# Fitting an antibody to the helices of a WXG100 protein

The surface this antibody covers is a stretch of helices on a WXG100 family type VII secretion target from Thermocrispum. It is largely polar, with acidic, basic and amide side chains interspersed with hydrophobic ones. Every structure and outcome here is a computational prediction, and none comes from an assay.

Target sequence: MDAIRYAYEDIDQVVAYLKQVAQDIMDEANRLRSSVESSMSDWTGDTADMYYKLSDDLVADLQNNKEWLNQAATILKERADAMYEQDHAGARNMPGA

Starting antibody Fv: VH: EVQLVESGGGLVQPGGSLRLSCAASGYTFRRHNIHWVRQAPGKGLEWIGGILTGSGGTIFSPKFKGRFTISADTSKNTAYLQMNSLRAEDTAVYYCARLSNNDALDYWGQGTLVTVSS VL: DIQMTQSPSSLSASVGDRVTITCRASSSVDLLSVHWYQQKPGKAPKLLIYSTSSLQSGVPSRFSGSRSGTDFTLTISSLQPEDFATYYCQQSWLYQTFGQGTKVEIK

Predicted starting complex, target first:
């Protein structure tokens, strides 16, 4: 009983960690965007346009990584919840559990 | 200016199908997920699901998984909600909304009404 | 998944009143965020508060959000005529789950 409960609590901690990493990635992407904006505010022309495009592509890649982590966290929790229900359905059928 | 415009709503008979469109503009489409939320007349908001516009992955409320599918065409900046096996209780205004980087729905379309009636 | 129980379902108030709306989460997840939306009849919802306490751009400062344990609160410090609407909370942990809504009416 206690070992099973702790195993599912560990999974919940991994889910929370993945969600925190996803948030950290997004915070860094926002810092990058702000840094580019302030560094490039008076700069125009073809070279500036290319630099803005490259920074936009990097921010988009960071956003994709954050979304992948969010999806992974959701899948992990869905799988763990399904396992928890199976384990507790067995326990509910046992007297005195 | 960020804008989302739903279309494709209308009258459909029970058991029928309907595809809704959500045309997005004013931002880089692949940077923000699109979610679908519905509201039955006089009722609250009900989340259906969403699509990761950068990868095409989807997530659904368990209630809607199997009957509804979500897709996107990044060349047209448009997300779609395909609804099958429609029932009277699916009568609602259907909204699309953009997911912010903080996982809030920061911009919403005007909604499109779907009526399922025999 | 995390359920949000919103209360009250409706309230009547006067211009200038302090209004408080609460959503209670079914589970105590430390990183849980709740967002708040305003909806007027015939209109789409509008984001007011994101990430529990952060004010969305263009939203008046009389709106604020807070958390205590599993209770999330939207506060309108001095109700204005344009604030008569229905308000929804929404959690975004793994899914997007809305509260049942709170209709704020003119007294």
């Amino acid at each position: 009983m206690d070992a099973i409960r702790y195993a599912y609590e560990d999974i919940d901690q991994v889910v929370a960690y993945l969600k925190q990493v996803a948030q950290d990635i997004m915070d860094e992407a926002n810092r990058l965007r702000s840094s580019v904006e302030s560094s490039m505010s008076d700069w125009t022309g073809d070279t500036a346009d290319m630099y803005y495009k490259l920074s936009d592509d990097l921010v988009a890649d960071l956003q994709n990584n954050k979304e992948w982590l969010n999806q992974a966290a959701t899948i992990l929790k869905e799988r763990a919840d399904a396992m928890y229900e199976q384990d507790h359905a067995g326990a509910r059928n046992m007297p005195g559990a | 200016e960020v804008q989302l415009v739903e279309s494709g709503g209308g009258l459909v008979q029970p058991g029928g199908s309907l595809r809704l469109s959500c045309a997005a503009s004013g931002y880089t489409f692949r940077r923000h997920n699109i979610h679908w939320v519905r509201q039955a007349p006089g009722k609250g908001l009900e989340w259906i699901g969403g699509i990761l516009t950068g990868s095409g992955g989807t997530i659904f409320s368990p209630k809607f998984k199997g009957r509804f599918t979500i897709s996107a065409d990044t060349s047209k900046n448009t997300a779609y909600l395909q609804m099958n096996s429609l029932r009277a209780e699916d009568t609602a205004v259907y909204y699309c909304a953009r997911l912010s980087n903080n996982d809030a729905l920061d911009y919403w379309g005007q909604g499109t009404l779907v009526t399922v009636s025999s | 998944d995390i359920q949000m129980t919103q209360s009250p379902s409706s309230l009547s108030a006067s211009v200038g009143d302090r209004v408080t709306i609460t959503c209670r989460a079914s589970s105590s997840v430390d990183l849980l965020s709740v967002h708040w939306y305003q909806q007027k009849p015939g209109k789409a919802p509008k984001l007011l508060i994101y990430s529990t306490s952060s004010l969305q751009s263009g939203v008046p400062s009389r709106f604020s959000g807070s958390r205590s344990g599993t209770d999330f609160t939207l506060t309108i410090s001095s109700l204005q005529p344009e604030d008569f609407a229905t308000y929804y909370c929404q959690q975004s942990w793994l899914y997007q789950t809305f509260g049942q809504g709170t209709k704020v009416e003119i007294k």

Antibody residues are marked VH or VL and numbered sequentially along each chain, and unmarked residues belong to the target. Each round makes substitutions in the working design, the highest ranked so far, and is compared with it. The starting Fv has no reliably modelled position on the target.

Round 1. VL W93->Y ranks far higher and becomes the working design. The Fv now settles into a defined pose, with this CDR-L3 tyrosine lying against D12, V15, A16 and K19. Its side chain hydrogen bonds to the backbone of D12, and its own backbone bonds to K19 and N70. Tyrosine keeps an aromatic face while offering a slimmer ring and a hydroxyl, which may suit this spot better than tryptophan does.

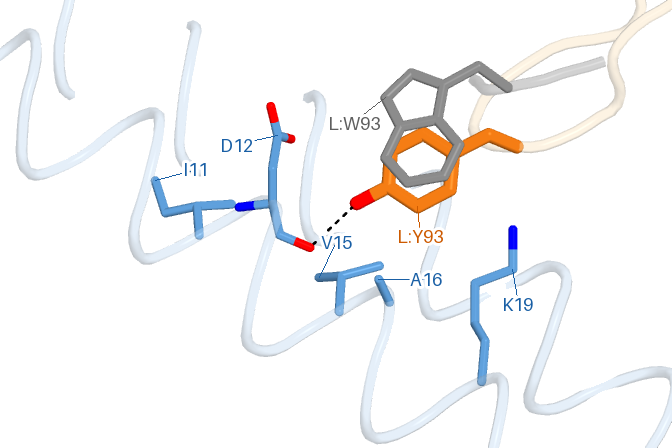
VL W93->Y near D12, V15, A16 and K19, with the old side chain in gray, the new one in orange and target residues in blue. Dashes in these pictures mark polar contacts in a single prediction; only those that persist from model to model count as bonds in the text.

Round 2. With VH R30->K + VL Y93->W, predicted affinity decreases sharply. The restored tryptophan still meets A16 and K19 but lacks the bonds to D12 and N70. In CDR-H1, the lysine only grazes N64, whereas arginine formed a salt bridge with D57. The pose shifts, and VH R31 loses its hydrogen bonds to N30 and S55. The result agrees with round 1, though either substitution could contribute.

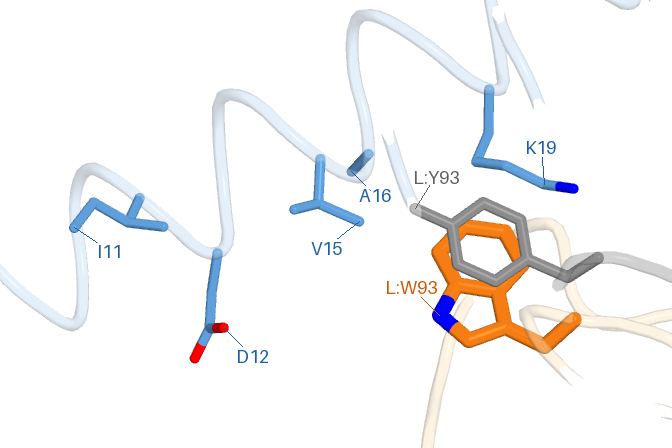
VL Y93->W beside D12, V15, A16 and K19.

Round 3. VH N33->D ranks far lower, and the Fv can no longer be placed with confidence. This CDR-H1 asparagine sits at the edge of contact with Q63 and E67. Aspartate has nearly the same shape, so a likely problem is its negative charge so close to E67.

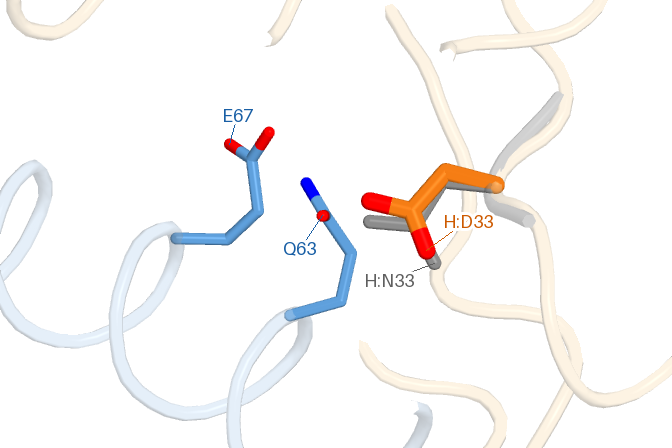
VH N33->D laid onto the earlier pose, with Q63 and E67.

Round 4. VH G54->I brings a large decrease in predicted affinity. The CDR-H2 glycine has no lasting contact with the target, and the variant has no dependable pose, so contacts offer no explanation. A branched side chain may be hard to accommodate in the loop as it stands.

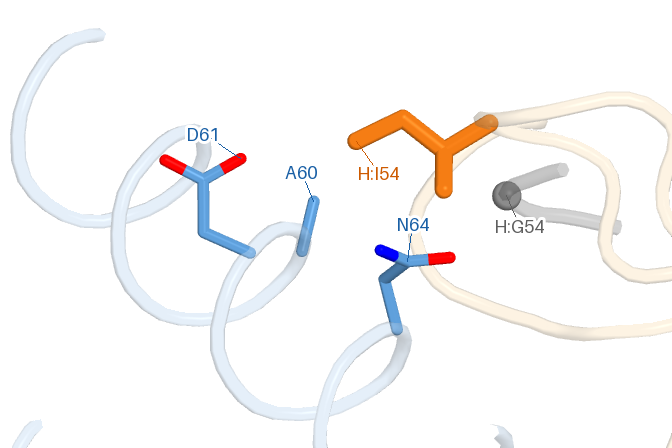
VH G54->I near A60, D61 and N64.

Round 5. The combination VH R30->S + VH N102->D + VL S33->E ranks far below the working design and leaves the pose uncertain. Serine cannot reproduce the arginine's salt bridge to D57. VH N102, in CDR-H3, only brushes Q23 and D27, and VL S33, in CDR-L1, has no stable contact. Removing a positive charge and adding negative ones may be costly near these target acids, but the effects cannot be separated.

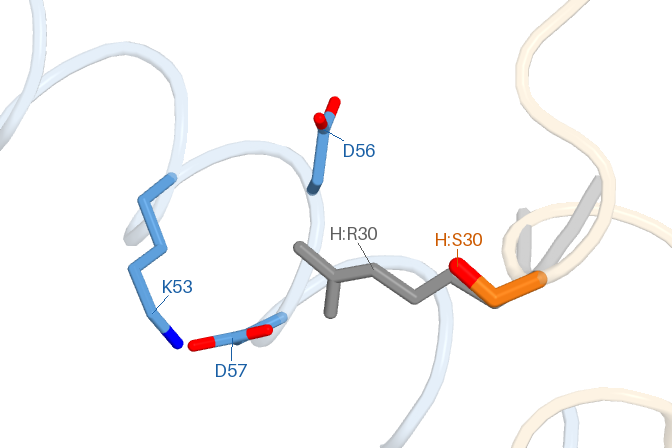
VH R30->S superimposed on the earlier pose, with K53, D56 and D57.

Round 6. Predicted affinity decreases steeply for VH S100->D + VL S92->I. The CDR-H3 aspartate loses the serine's faint contact with Q63, and the CDR-L3 isoleucine does no more than skim K19, as serine did. The Fv moves, gaining a salt bridge from VH K65 to E78 but losing the bonds from VH R31 to N30 and S55. Neither new side chain adds a contact, and their effect may be indirect, through loop shape.

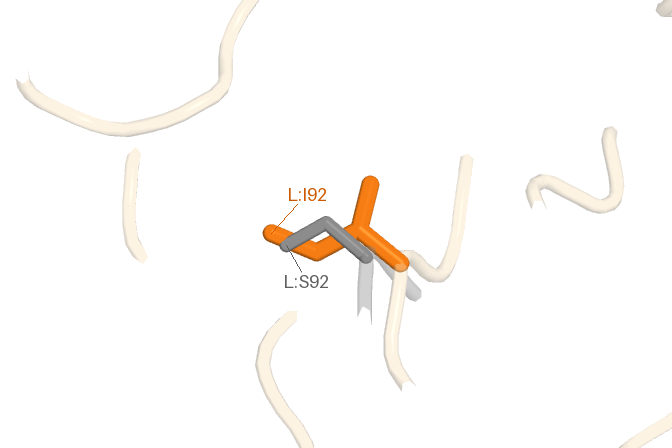
VL S92->I, with no target residue near enough to be drawn.

Round 7. VH R31->H ranks much lower. This CDR-H1 arginine forms a salt bridge with D56, hydrogen bonds to N30 and the backbone of S55, and rests against V59. The shorter, mostly neutral histidine lies against D56 and A60 and bonds to D57, while VH N101 also loses its bond to N30. With the surrounding loops as they are, the arginine's reach and charge seem hard to replace.

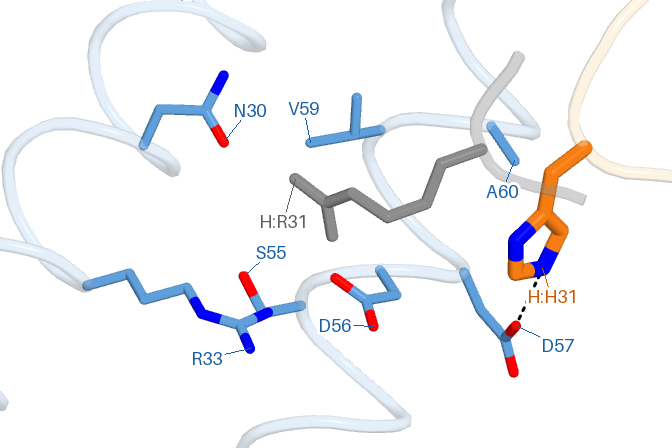
VH R31->H among N30, R33, S55, D56, D57, V59 and A60.

Round 8. For VH N101->L, the decrease in predicted affinity is large. The CDR-H3 asparagine hydrogen bonds to N30, and through its backbone to Q23 and K66. Leucine keeps the contact with M26 and adds one with Q63, but those bonds disappear and the pose shifts. Extra hydrophobic surface appears to be a poor trade for an amide in this polar pocket.

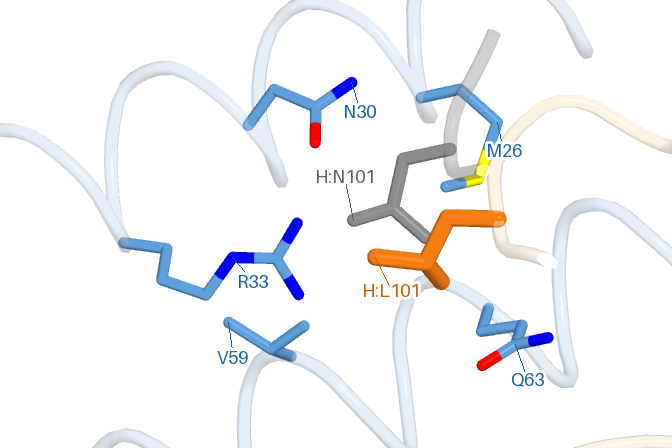
VH N101->L with M26, N30, R33, V59 and Q63.

Round 9. VH N33->D + VH N101->L ranks far lower, with no trustworthy pose. Each substitution has already lowered the ranking alone, and neither rescues the other. The pair presumably combines an unwelcome charge near E67 with the loss of the amide that bonds to N30.

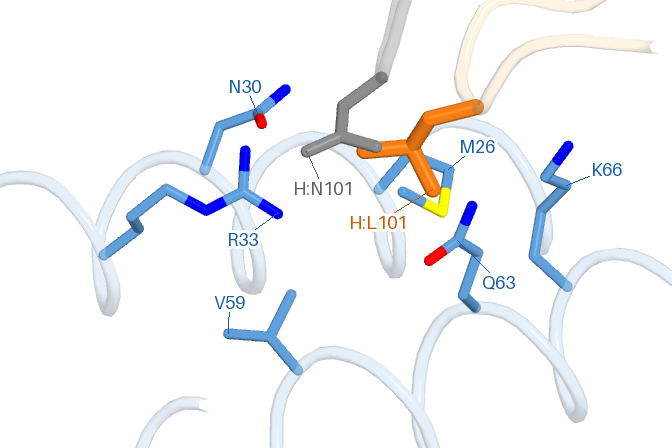
VH N101->L near M26, N30, R33, V59, Q63 and K66.

Round 10. Under VH R30->I + VL L31->F, predicted affinity decreases greatly and no clear pose emerges. Isoleucine cannot pair with D57, and phenylalanine puts a rigid ring where the CDR-L1 leucine fits against A16 and Q20. Either change could be responsible.

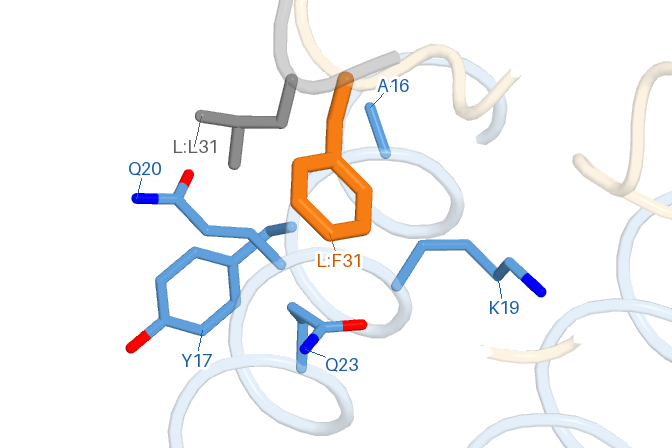
VL L31->F beside A16, Y17, K19, Q20 and Q23.

Round 11. VH R31->H + VH G50->H + VH G54->I ranks higher and is the new working design. The pose shifts, with VH H31 resting on A60 and VH I54 on N64, while VH H50 in CDR-H2 makes no consistent target contact. VH R31's salt bridge to D56 and VH R30's to D57 are gone. In exchange, VH N33 now presses against E67 and hydrogen bonds to it, and VH I59 meets T74. The VH 31 and VH 54 substitutions each ranked far lower alone, so their value depends on context, perhaps on this new seating. VH H50 is never tested separately, and the credit belongs to the set.

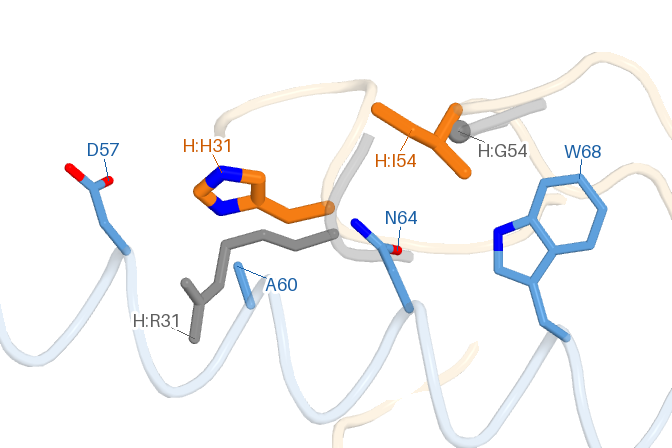
VH R31->H and VH G54->I with D57, A60, N64 and W68, the old binder laid onto the new pose.

Round 12. VH G57->T leaves predicted affinity essentially unchanged and is not carried forward. The CDR-H2 glycine hardly reaches Q71, whereas threonine hydrogen bonds to it. An exposed bond may do little more than replace one to water, which could explain why it is not enough alone.

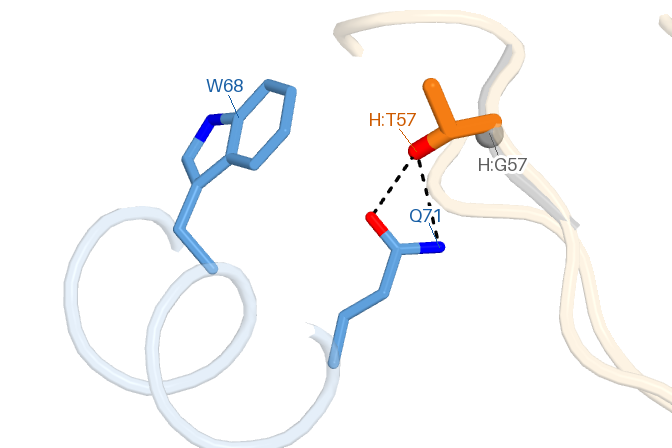
VH G57->T next to W68 and Q71.

Round 13. VH N33->R ranks far lower, and the pose becomes unreliable. The asparagine is now in close, hydrogen-bonded contact with E67. Arginine might seem a natural partner for a glutamate, but it is much longer and K66 is nearby. Together with round 3, this suggests that the position needs a compact, neutral side chain.

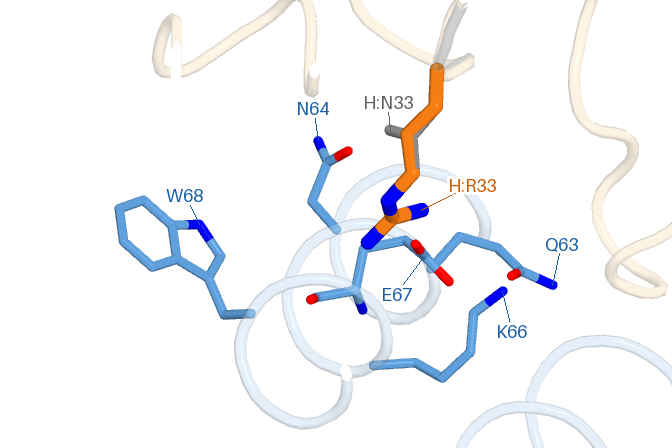
VH N33->R placed on the earlier pose, among Q63, N64, K66, E67 and W68.

Round 14. A large decrease in predicted affinity follows VH I59->M + VH D103->E + VL S92->L. The CDR-H2 methionine still covers Q71 and T74, and the leucine remains at the fringe of K19. The CDR-H3 glutamate keeps the salt bridge with K66 but loses the aspartate's contact with M26. Elsewhere, VH N33 lets go of E67 and VH N101 loses its backbone bond to Q63. VH R30 gains salt bridges to D57 and D61, which apparently do not compensate. No single substitution can be blamed.

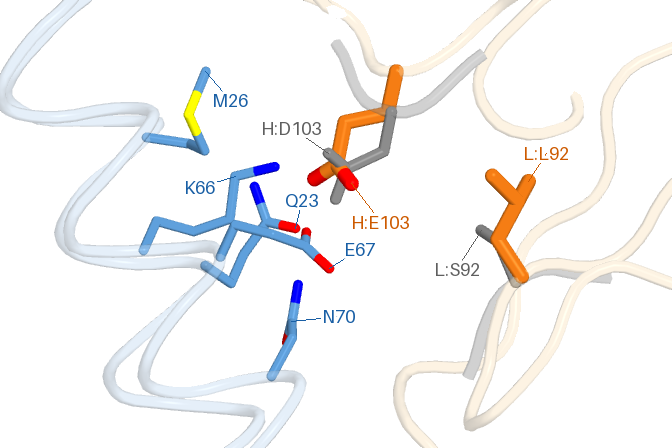
VH D103->E and VL S92->L, with Q23, M26, K66, E67 and N70.

Round 15. VL L31->Y ranks much lower and yields no convincing pose. In the working design, this leucine nestles against K19 and Q20. Both aromatic replacements tried here accompany a lost pose, and this one does so alone, suggesting that a ring is too bulky or rigid for the site.

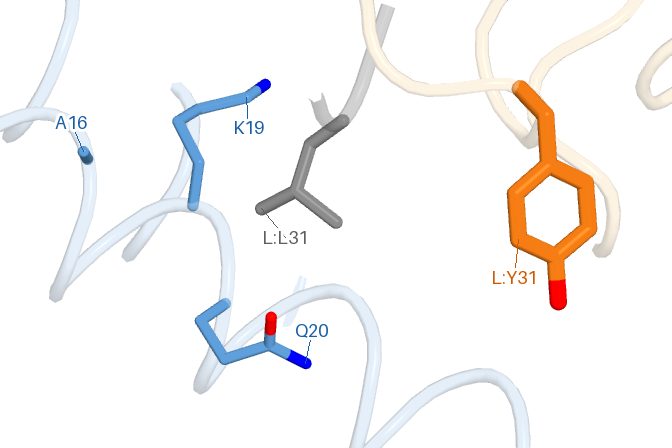
VL L31->Y overlaid on the earlier pose, with A16, K19 and Q20.

Round 16. With VL S92->E, predicted affinity decreases. Glutamate forms no salt bridge with K19 and stays as marginal a contact as serine. Nearby VL L94 loses its packing against V15 and K19. All the larger residues tried at VL 92 appear in lower-ranked designs, so serine may help by letting CDR-L3 sit properly, though only this round isolates the position.

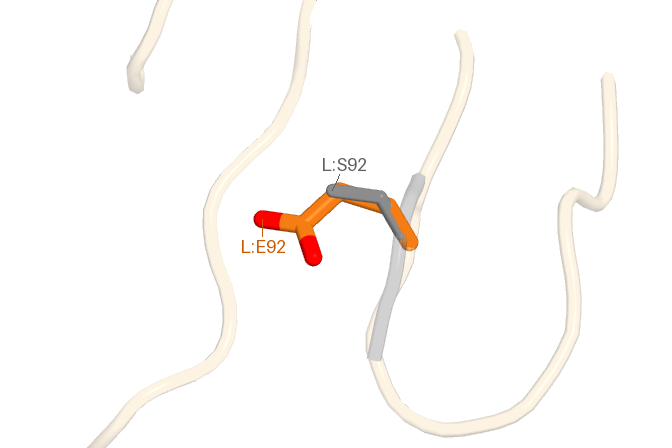
VL S92->E, with no target residue within drawing range.

Round 17. VH L99->G ranks far below the working design, with no settled pose. This CDR-H3 leucine lies against E67. Glycine removes that contact and makes the backbone more flexible, and either effect could destabilize the loop's fit.

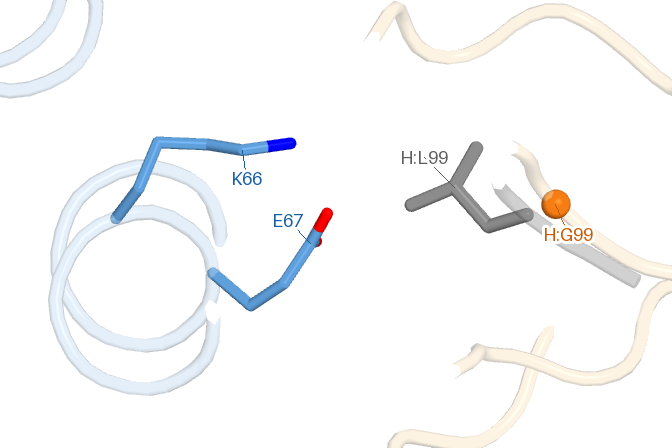
VH L99->G near K66 and E67.

Round 18. Predicted affinity increases with VH S55->Y + VH G57->T, and both join the working design. Like the serine before it, the CDR-H2 tyrosine lies against W68, but it offers a broad aromatic face. The threonine bonds to Q71 through both side chain and backbone, and VH H50 now bonds to Q71 too. Since the threonine alone made no clear difference in round 12, the tyrosine appears to supply the gain, though it may need the threonine beside it.

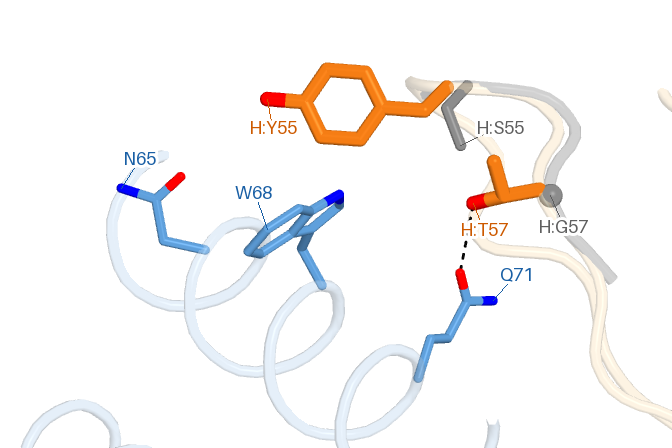
VH S55->Y and VH G57->T with N65, W68 and Q71.

The round 18 design is the best overall, ranking far higher than the start and having a confidently modelled interface. It carries VL W93->Y + VH R31->H + VH G50->H + VH G54->I + VH S55->Y + VH G57->T.

Final antibody Fv: VH: EVQLVESGGGLVQPGGSLRLSCAASGYTFRHHNIHWVRQAPGKGLEWIGHILTIYGTTIFSPKFKGRFTISADTSKNTAYLQMNSLRAEDTAVYYCARLSNNDALDYWGQGTLVTVSS VL: DIQMTQSPSSLSASVGDRVTITCRASSSVDLLSVHWYQQKPGKAPKLLIYSTSSLQSGVPSRFSGSRSGTDFTLTISSLQPEDFATYYCQQSYLYQTFGQGTKVEIK

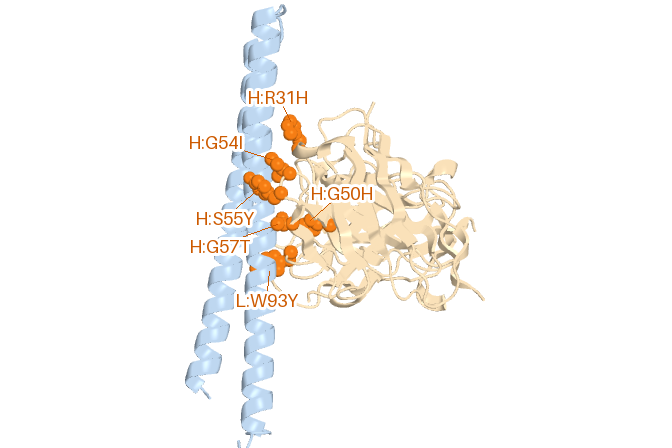
The whole final complex, with the target in pale blue, the binder in pale orange and side chains that differ from the start as orange spheres.

The predictions favor a binder that follows the helix from A60 to E78, pairing snug packing with well-placed hydrogen bonds. VH H31 and VH I54 cover A60 and N64, in a combination that includes VH H50. W68 takes an aromatic at VH 55 alongside VH L52, while Q71 takes polar partners at VH 50 and VH 57. E67 is best served by a small neutral amide at VH 33 and a leucine at VH 99. VH I59 covers T74 and I75, and VH K65 and VL Y95 meet E78.

Across the rest of the site, the models favor asparagine at VH 101 near N30 and Q63, with VH D103 pairing with K66. Around K19, they prefer tyrosine at VL 93, leucine at VL 31 and a small serine at VL 92, with VL L94 packing on V15.

They disfavor either charge at VH 33, glycine at VH 99, leucine at VH 101, rings at VL 31 and larger residues at VL 92. An added hydrogen bond or salt bridge does not guarantee a higher ranking, and substitutions that rank lower separately can rank higher as part of a set.